Biochemist: The target is the enamine deaminase RidA from Chloroflexota, with this sequence: MAIERSNPSALANPPGYSHVVKDGTTIYVAGQLARNNKGETVGEGNFAAQAEQVFKNVQAALESVGSDMHHIMKMNVFMTHREDIPEYRVIKSKFVPDNDLPVSTLILCSGLADPVFRIEVEVIATIA

The starting minibinder is: SEEEISGILREMSIDSIRLVIASGSRALRDAAEGKTDLSEAKKEHIALIVYNAKQVLAEKEANQ

Modelled complex:
């Protein structure tokens, strides 16, 4: 069984990693940051815009390999500001419906790869 | 926008809405106690989320 690695065109070129790894029916999506497909930061100083872009990136990654936001098994969420959590919960619900919830971890960390980022999300999913 | 927030909340479970209220109320309390330094704009935004979440929760509980 071969491991498949891909970098969807909807996402920015990843320095030193793959955006998506598929092993049979299991899909791993690298942590997504608030970057558009040109590698530009989206939503500097605006948590909602960052969270929306991050979830759009997760969605694009899953759809590129035959999955979708309803087939997430595990979601790891890394945030830098506790006060953003209530808005995170609202925005997440726009993309991850309450009737198909993944297992989830949310961690407040001291920072992400660039201090401009307030949220990073990685997922493990199954094919649709 | 407030209309978009309310629309999303209406699609959420009662338990999920309660978590929004709890985390938002905690953020506002921590700021009032000086544990965090939030801008007035950020405090207003969190308060708007909490207010709308409470309204939607009341609507859902009234329809039980």
């Amino acid at each position: 069984m071969a491991i498949e690695r891909s970098n969807p065109s909807a996402l920015a070129n990843p320095p030193g990693y793959s955006h998506v790894v598929k092993d049979g029916t299991t899909i791993y999506v690298a942590g997504q940051l608030a970057r558009n497909n040109k590698g530009e930061t989206v939503g500097e100083g605006n948590f909602a815009a960052q969270a929306e872009q991050v979830f759009k990136n997760v969605q694009a990654a899953l759809e590129s390999v035959g999955s979708d936001m309803h087939h997430i098994m595990k979601m790891n969420v890394f945030m830098t500001h506790r006060e953003d959590i209530p808005e995170y919960r609202v925005i997440k619900s726009k993309f991850v419906p309450d009737n198909d919830l993944p297992v989830s971890t949310l961690i407040l960390c001291s920072g992400l790869a660039d201090p401009v980022f307030r949220i990073e999300v990685e997922v493990i999913a199954t094919i649709a | 926008s407030e209309e978009e927030i309310s629309g999303i909340l209406r699609e959420m479970s009662i338990d999920s809405i309660r978590l929004v209220i709890a985390s938002g109320s905690r953020a506002l309390r921590d700021a009032a106690e000086g544990k965090t330094d939030l801008s007035e704009a950020k405090k207003e935004h969190i308060a708007l989320i909490v207010y709308n979440a409470k309204q939607v929760l009341a609507e859902k509980e009234a329809n039980q």

Structural biologist: All structures and binding effects here are predictions from computed interfaces, not measurements.

Biochemist: What does M12F/S23P do in the first round?

Structural biologist: It is predicted to be severely damaging, so the starting design remains the baseline. Binder Met12 originally rests against target Ser93, and binder Ser23 against target Pro86, but the variant cannot be placed reliably. Proline may disrupt the binder's second helix, although the phenylalanine could also contribute.

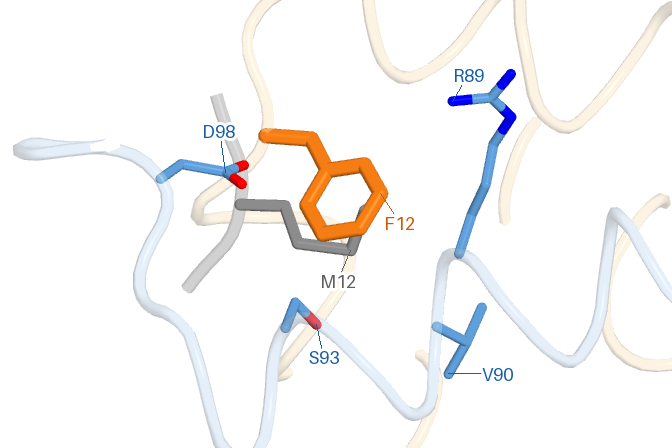
M12F is shown with target Arg89, Val90, Ser93 and Asp98, with the old side chain gray, the new one orange and target residues blue. In every panel, a dashed line is a polar contact in that particular model; the text counts only contacts that most of the models share.

Biochemist: How about M12L/L19Q/S23M/I46N?

Structural biologist: The modelled interface deteriorates sharply, and the set is dropped. In the baseline, binder Met12, Leu19 and Ser23 meet target Ser93, Arg89 and Pro86, respectively, while binder Ile46 grazes target Glu83 and Pro86. No dependable arrangement emerges afterward. Methionine might crowd position 23, but its effect isn't isolated.

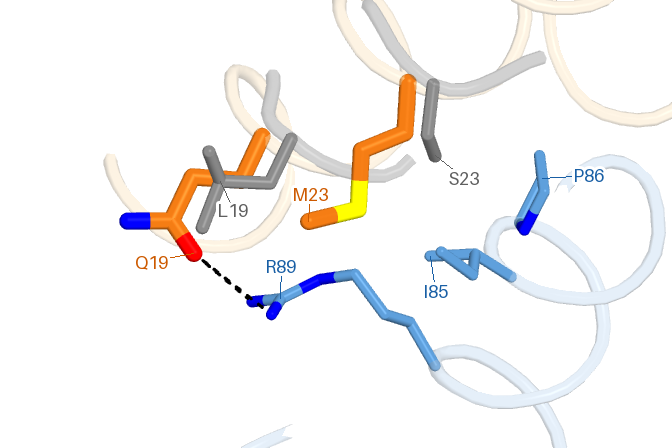
S23M and L19Q are shown with target Ile85, Pro86 and Arg89.

Biochemist: What happens with I8E/L19A?

Structural biologist: The pair is predicted to be tolerated, with no clear gain, so it isn't kept. Binder Glu8 lies against target Val90 and Lys94 as isoleucine does, and binder Ala19 still reaches target Arg89. Binder Glu4 loses both its salt bridge to target Lys94 and its proximity to the negative target Glu52, changes that may offset each other.

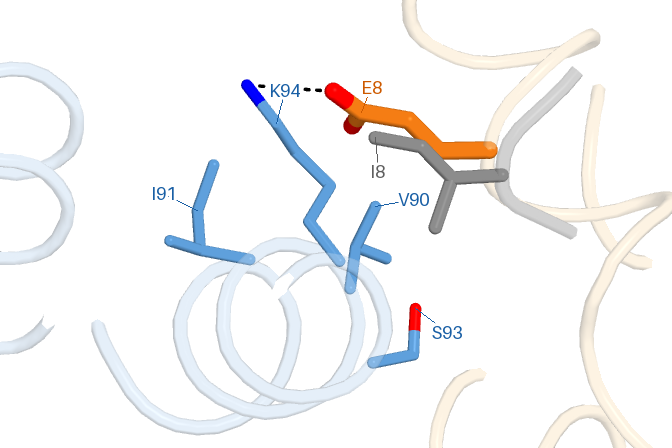
I8E is shown with target Val90, Ile91, Ser93 and Lys94.

Biochemist: And L9P/S13V?

Structural biologist: That variant is predicted to bind far worse, and the baseline stands. Binder Leu9 originally skims target Val90, while binder Ser13 hydrogen bonds to target Asp98 through backbone and side chain. The variant's placement is uncertain. Valine lacks serine's hydroxyl and proline could distort the first helix, so either might be responsible.

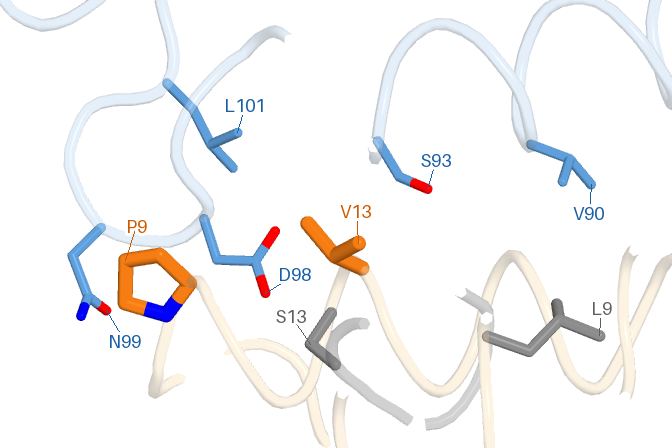
S13V and L9P appear with target Val90, Ser93, Asp98, Asn99 and Leu101.

Biochemist: What comes of S13D/L38R?

Structural biologist: It is predicted to impair binding and is set aside. Binder Asp13 keeps the backbone hydrogen bond to target Asp98, but trades the side-chain bond for a likely repulsion between acids. Binder Arg38 loses leucine's contact with target Glu83, which now touches binder Lys42 and lies near the similarly charged binder Asp37. Both loop substitutions could carry a cost.

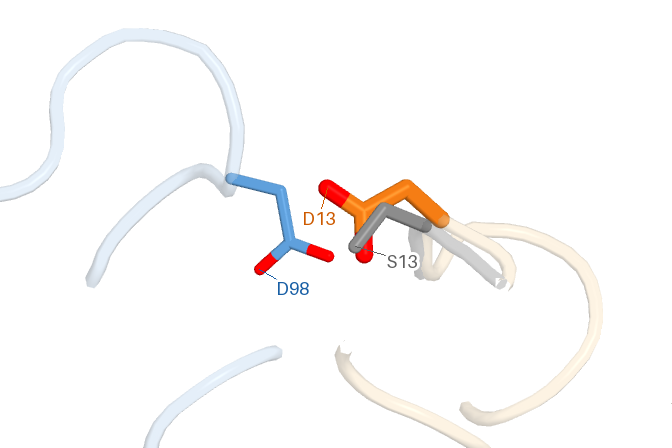
S13D is shown with target Asp98.

Biochemist: How does L9F/S23R/G24N/L38F fare?

Structural biologist: It is predicted to be highly damaging, so nothing carries forward. In the baseline, binder Ser23 and, marginally, Gly24 touch target Pro86; binder Leu9 brushes target Val90, and binder Leu38 meets target Glu83. Every replacement is larger, which suggests crowding, but there is no trustworthy model of the new contacts.

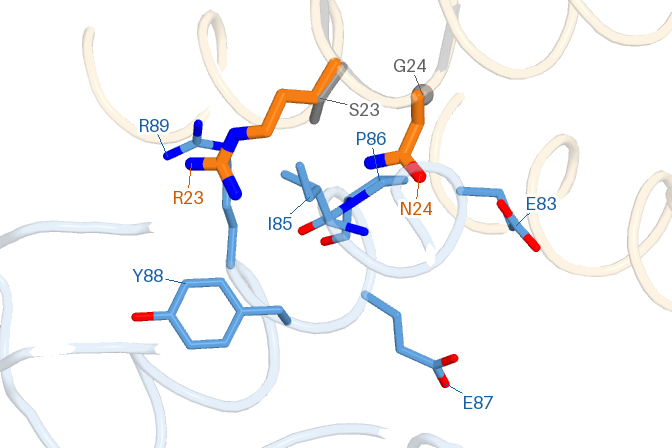
S23R and G24N are overlaid on the earlier design's pose, with target Glu83, Ile85, Pro86, Glu87, Tyr88 and Arg89.

Biochemist: What about E4D/L38F?

Structural biologist: Predicted binding is much worse, and the baseline holds. Binder Glu4 starts with a salt bridge to target Lys94, and binder Leu38 sits against target Glu83; the variant finds no convincing position. Aspartate may be too short for that bridge, but losing it is tolerated with I8E/L19A, so this is at most a partial explanation.

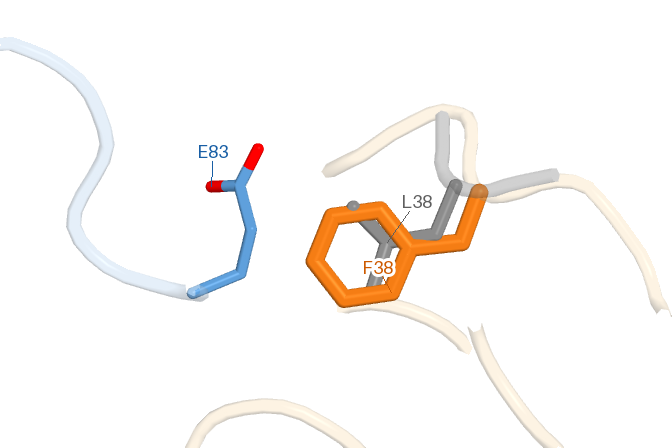
L38F is overlaid on the earlier design's pose, with target Glu83.

Biochemist: What does I8L/S13T do?

Structural biologist: The modelled interface improves, and this becomes the baseline. Binder Leu8 preserves the contacts with target Val90 and Lys94. Binder Thr13 retains the backbone and side-chain hydrogen bonds to target Asp98 and now also nestles against it. Threonine plausibly helps by adding a methyl group while keeping the hydroxyl, though leucine may share the credit.

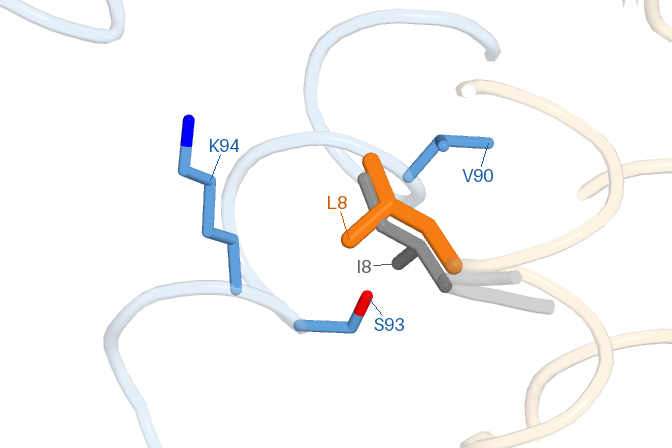
I8L is shown with target Val90, Ser93 and Lys94.

Biochemist: And L19Q/R26Y/D30E/I46V?

Structural biologist: The combination is predicted to be advantageous, and all four substitutions join the baseline. Binder Tyr26 stays against target Arg82 without the old arginine's positive charge. Binder Glu30 forms a salt bridge to that same residue, where the shorter aspartate has no stable contact. Better charge matching is therefore a plausible explanation.

Binder Gln19 still meets target Arg89, and binder Val46 remains at the fringe of target Glu83 and Pro86. Elsewhere, binder Leu9 settles onto target Val90, and binder Val20 takes over from Ser23 against target Pro86. No single substitution can claim the gain.

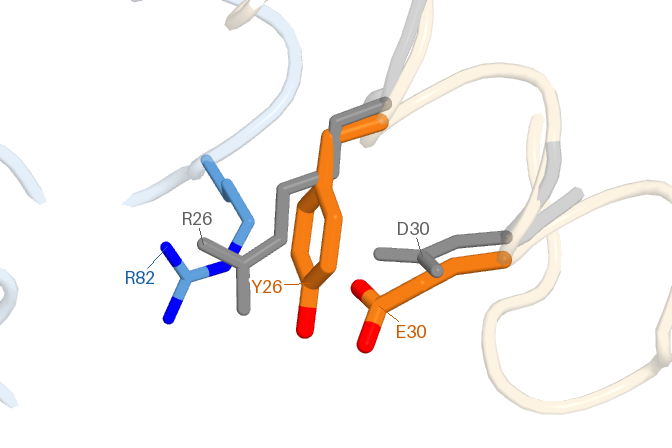
R26Y and D30E are shown with target Arg82.

Biochemist: What is the effect of S23D/H45F?

Structural biologist: This variant is predicted to bind worse and isn't adopted. Binder Asp23 keeps serine's current contact with target Ile85 and adds a salt bridge to target Arg89. Binder Phe45 still leans on target Glu87 but cannot make histidine's hydrogen bond. That loss, or the cost of partly burying an acid, may outweigh the new bridge.

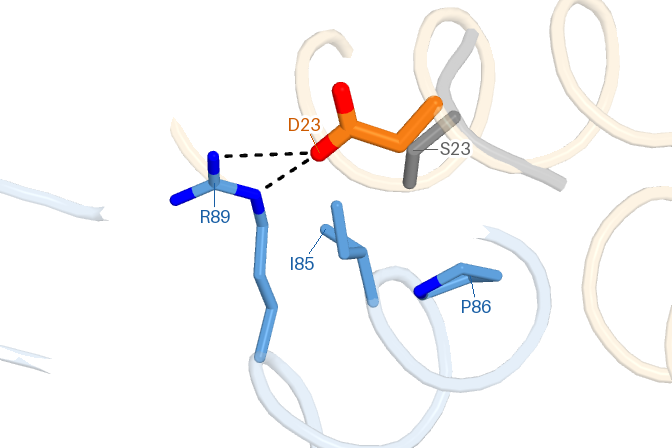
S23D appears with target Ile85, Pro86 and Arg89.

Biochemist: How does L38Y/V46E compare?

Structural biologist: It is predicted to impair binding greatly, leaving the baseline unchanged. Binder Leu38 contacts target Glu83 beforehand, and binder Val46 only just reaches target Glu83 and Pro86. A glutamate there might be repelled by the acidic surface, and tyrosine might fit poorly, but the variant's position is too uncertain to tell.

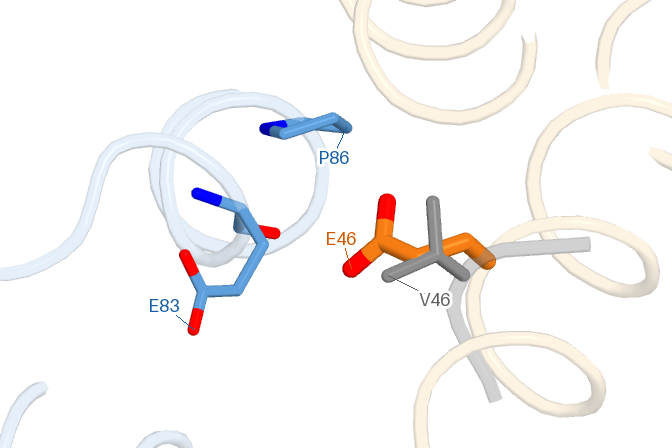
V46E is shown with target Glu83 and Pro86.

Biochemist: What about S1N/L48M?

Structural biologist: The pair is predicted to improve binding and is carried into the baseline. Neither binder position 1, at the chain's start, nor 48, in the third helix, touches the target consistently before or after. The contacts don't explain this gain.

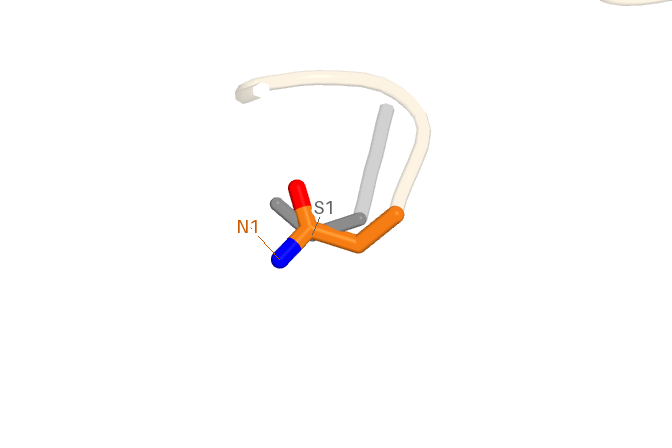
S1N is shown with no target residue close enough to draw.

Biochemist: What happens with E4D/S16R/E30L/L38K?

Structural biologist: The modelled interface deteriorates badly, so the set is discarded. Binder Asp4 and Leu30 lose the salt bridges to target Lys94 and Arg82, respectively. Binder Arg16 replaces serine's hydrogen bond to target Asp98 with a salt bridge and touches target Leu101, but approaches the positive target Lys92. Binder Thr13 also loses its side-chain hydrogen bond to target Asp98. Binder Lys38 adds a salt bridge to target Glu83, yet the new attractions apparently cannot compensate.

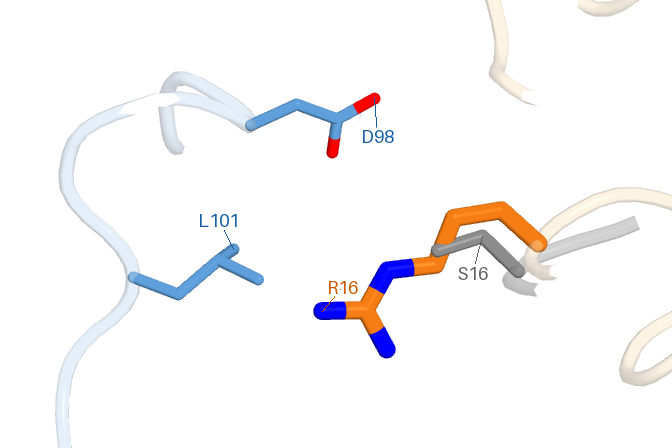
S16R is shown with target Asp98 and Leu101.

Biochemist: And L9F/L38I?

Structural biologist: It is predicted to be damaging, and both leucines stay. Binder Phe9 and Ile38 still meet target Val90 and Glu83, respectively, but binder Leu8 loses its contact with target Val90, perhaps displaced by the neighboring ring. The decline comes even though binder Glu4 and Lys42 no longer sit near the like charges of target Glu52 and Arg118.

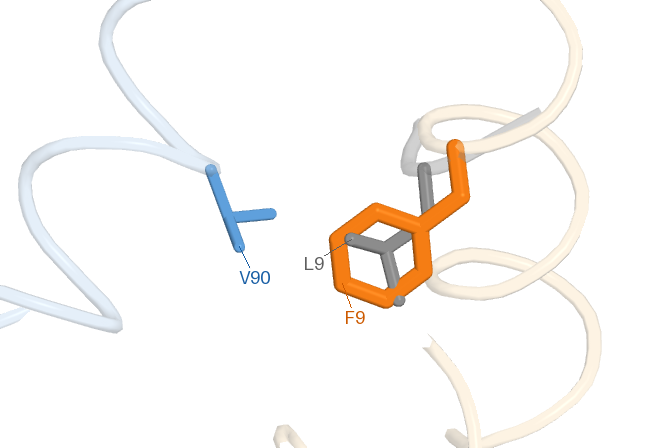
L9F appears with target Val90.

Biochemist: How does E4Y/T13V/A27P/L38K turn out?

Structural biologist: It is predicted to bind far worse and is rejected. The substitutions remove binder Glu4's charge, which pairs with target Lys94, and binder Thr13's hydroxyl, which bonds to target Asp98. They also replace binder Ala27 and Leu38, both against target Glu83. Proline may bend the second helix, but without a reliable complex the cause stays open.

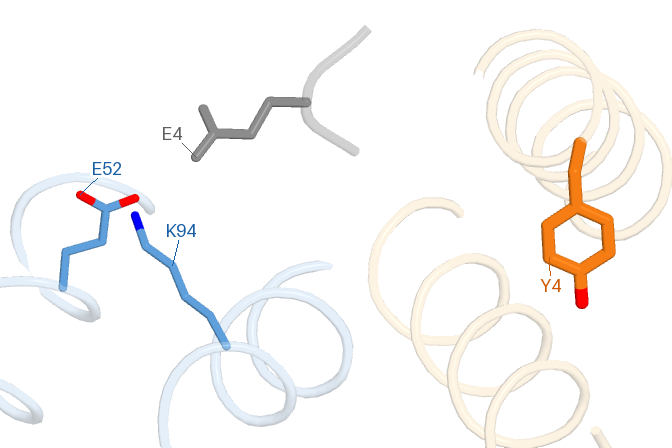
E4Y is overlaid on the earlier design's pose, with target Glu52 and Lys94.

Biochemist: What does L8A/L9I/Q19E/L38W do?

Structural biologist: It is predicted to be strongly damaging, and the baseline is retained. Binder Ala8 still touches target Lys94 but no longer reaches target Val90. Binder Ile9 and Glu19 keep their contacts with target Val90 and Arg89, and binder Trp38 adds a hydrogen bond to target Glu83. However, binder Glu30 loses its salt bridge to target Arg82. That loss and the thinner hydrophobic packing may both matter.

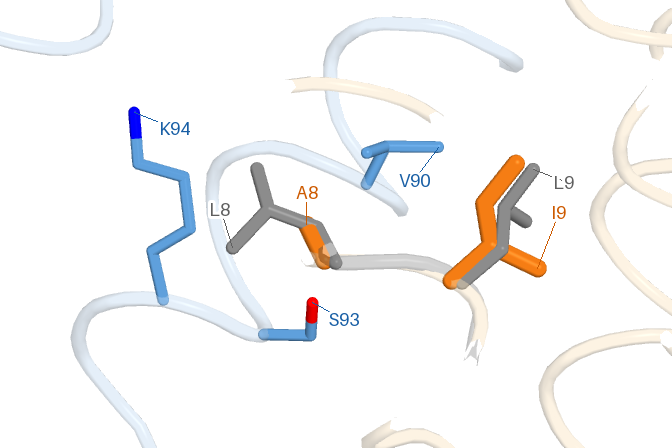
L8A and L9I are shown with target Val90, Ser93 and Lys94.

Biochemist: Which design is best overall?

Structural biologist: The one carrying S1N/I8L/S13T/L19Q/R26Y/D30E/I46V/L48M is predicted to bind far better than the start, with a confidently modelled interface. Its sequence is: NEEEISGLLREMTIDSIRQVIASGSYALREAAEGKTDLSEAKKEHVAMIVYNAKQVLAEKEANQ

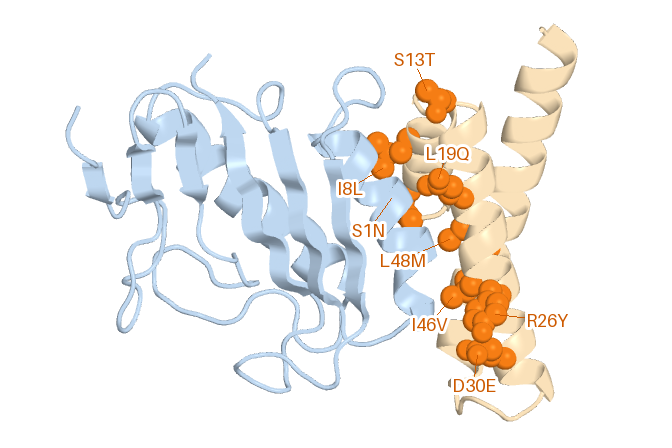
The whole final complex is shown with the target pale blue, the binder pale orange and side chains that differ from the start as orange spheres.

Biochemist: So what does this target want from a binder?

Structural biologist: The predictions favor hydrophobic side chains around target Val90, supplied by binder Leu8, Leu9, Met12 and Val20. At target Asp98 they favor small hydroxyl-bearing residues, binder Thr13 and Ser16. Target Arg82 appears best served by an uncharged contact and an acid long enough to reach it, binder Tyr26 and Glu30.

Along the target's acidic stretch, binder Ala27 and Leu38 cover target Glu83, binder Lys42 pairs with target Asp84, and binder His45 hydrogen bonds to target Glu87 with binder Ile49 alongside. Binder Glu4 pairs with target Lys94, while binder position 19 seems to accept varied side chains against target Arg89.

The predictions disfavor helical prolines, larger residues at binder position 23, and losing the hydrogen bonds to target Asp98 or Glu87. Every round replacing binder Leu38 also fares worse, and an added salt bridge doesn't guarantee a gain. Because the substitutions always come in groups, these preferences for individual positions remain inferences.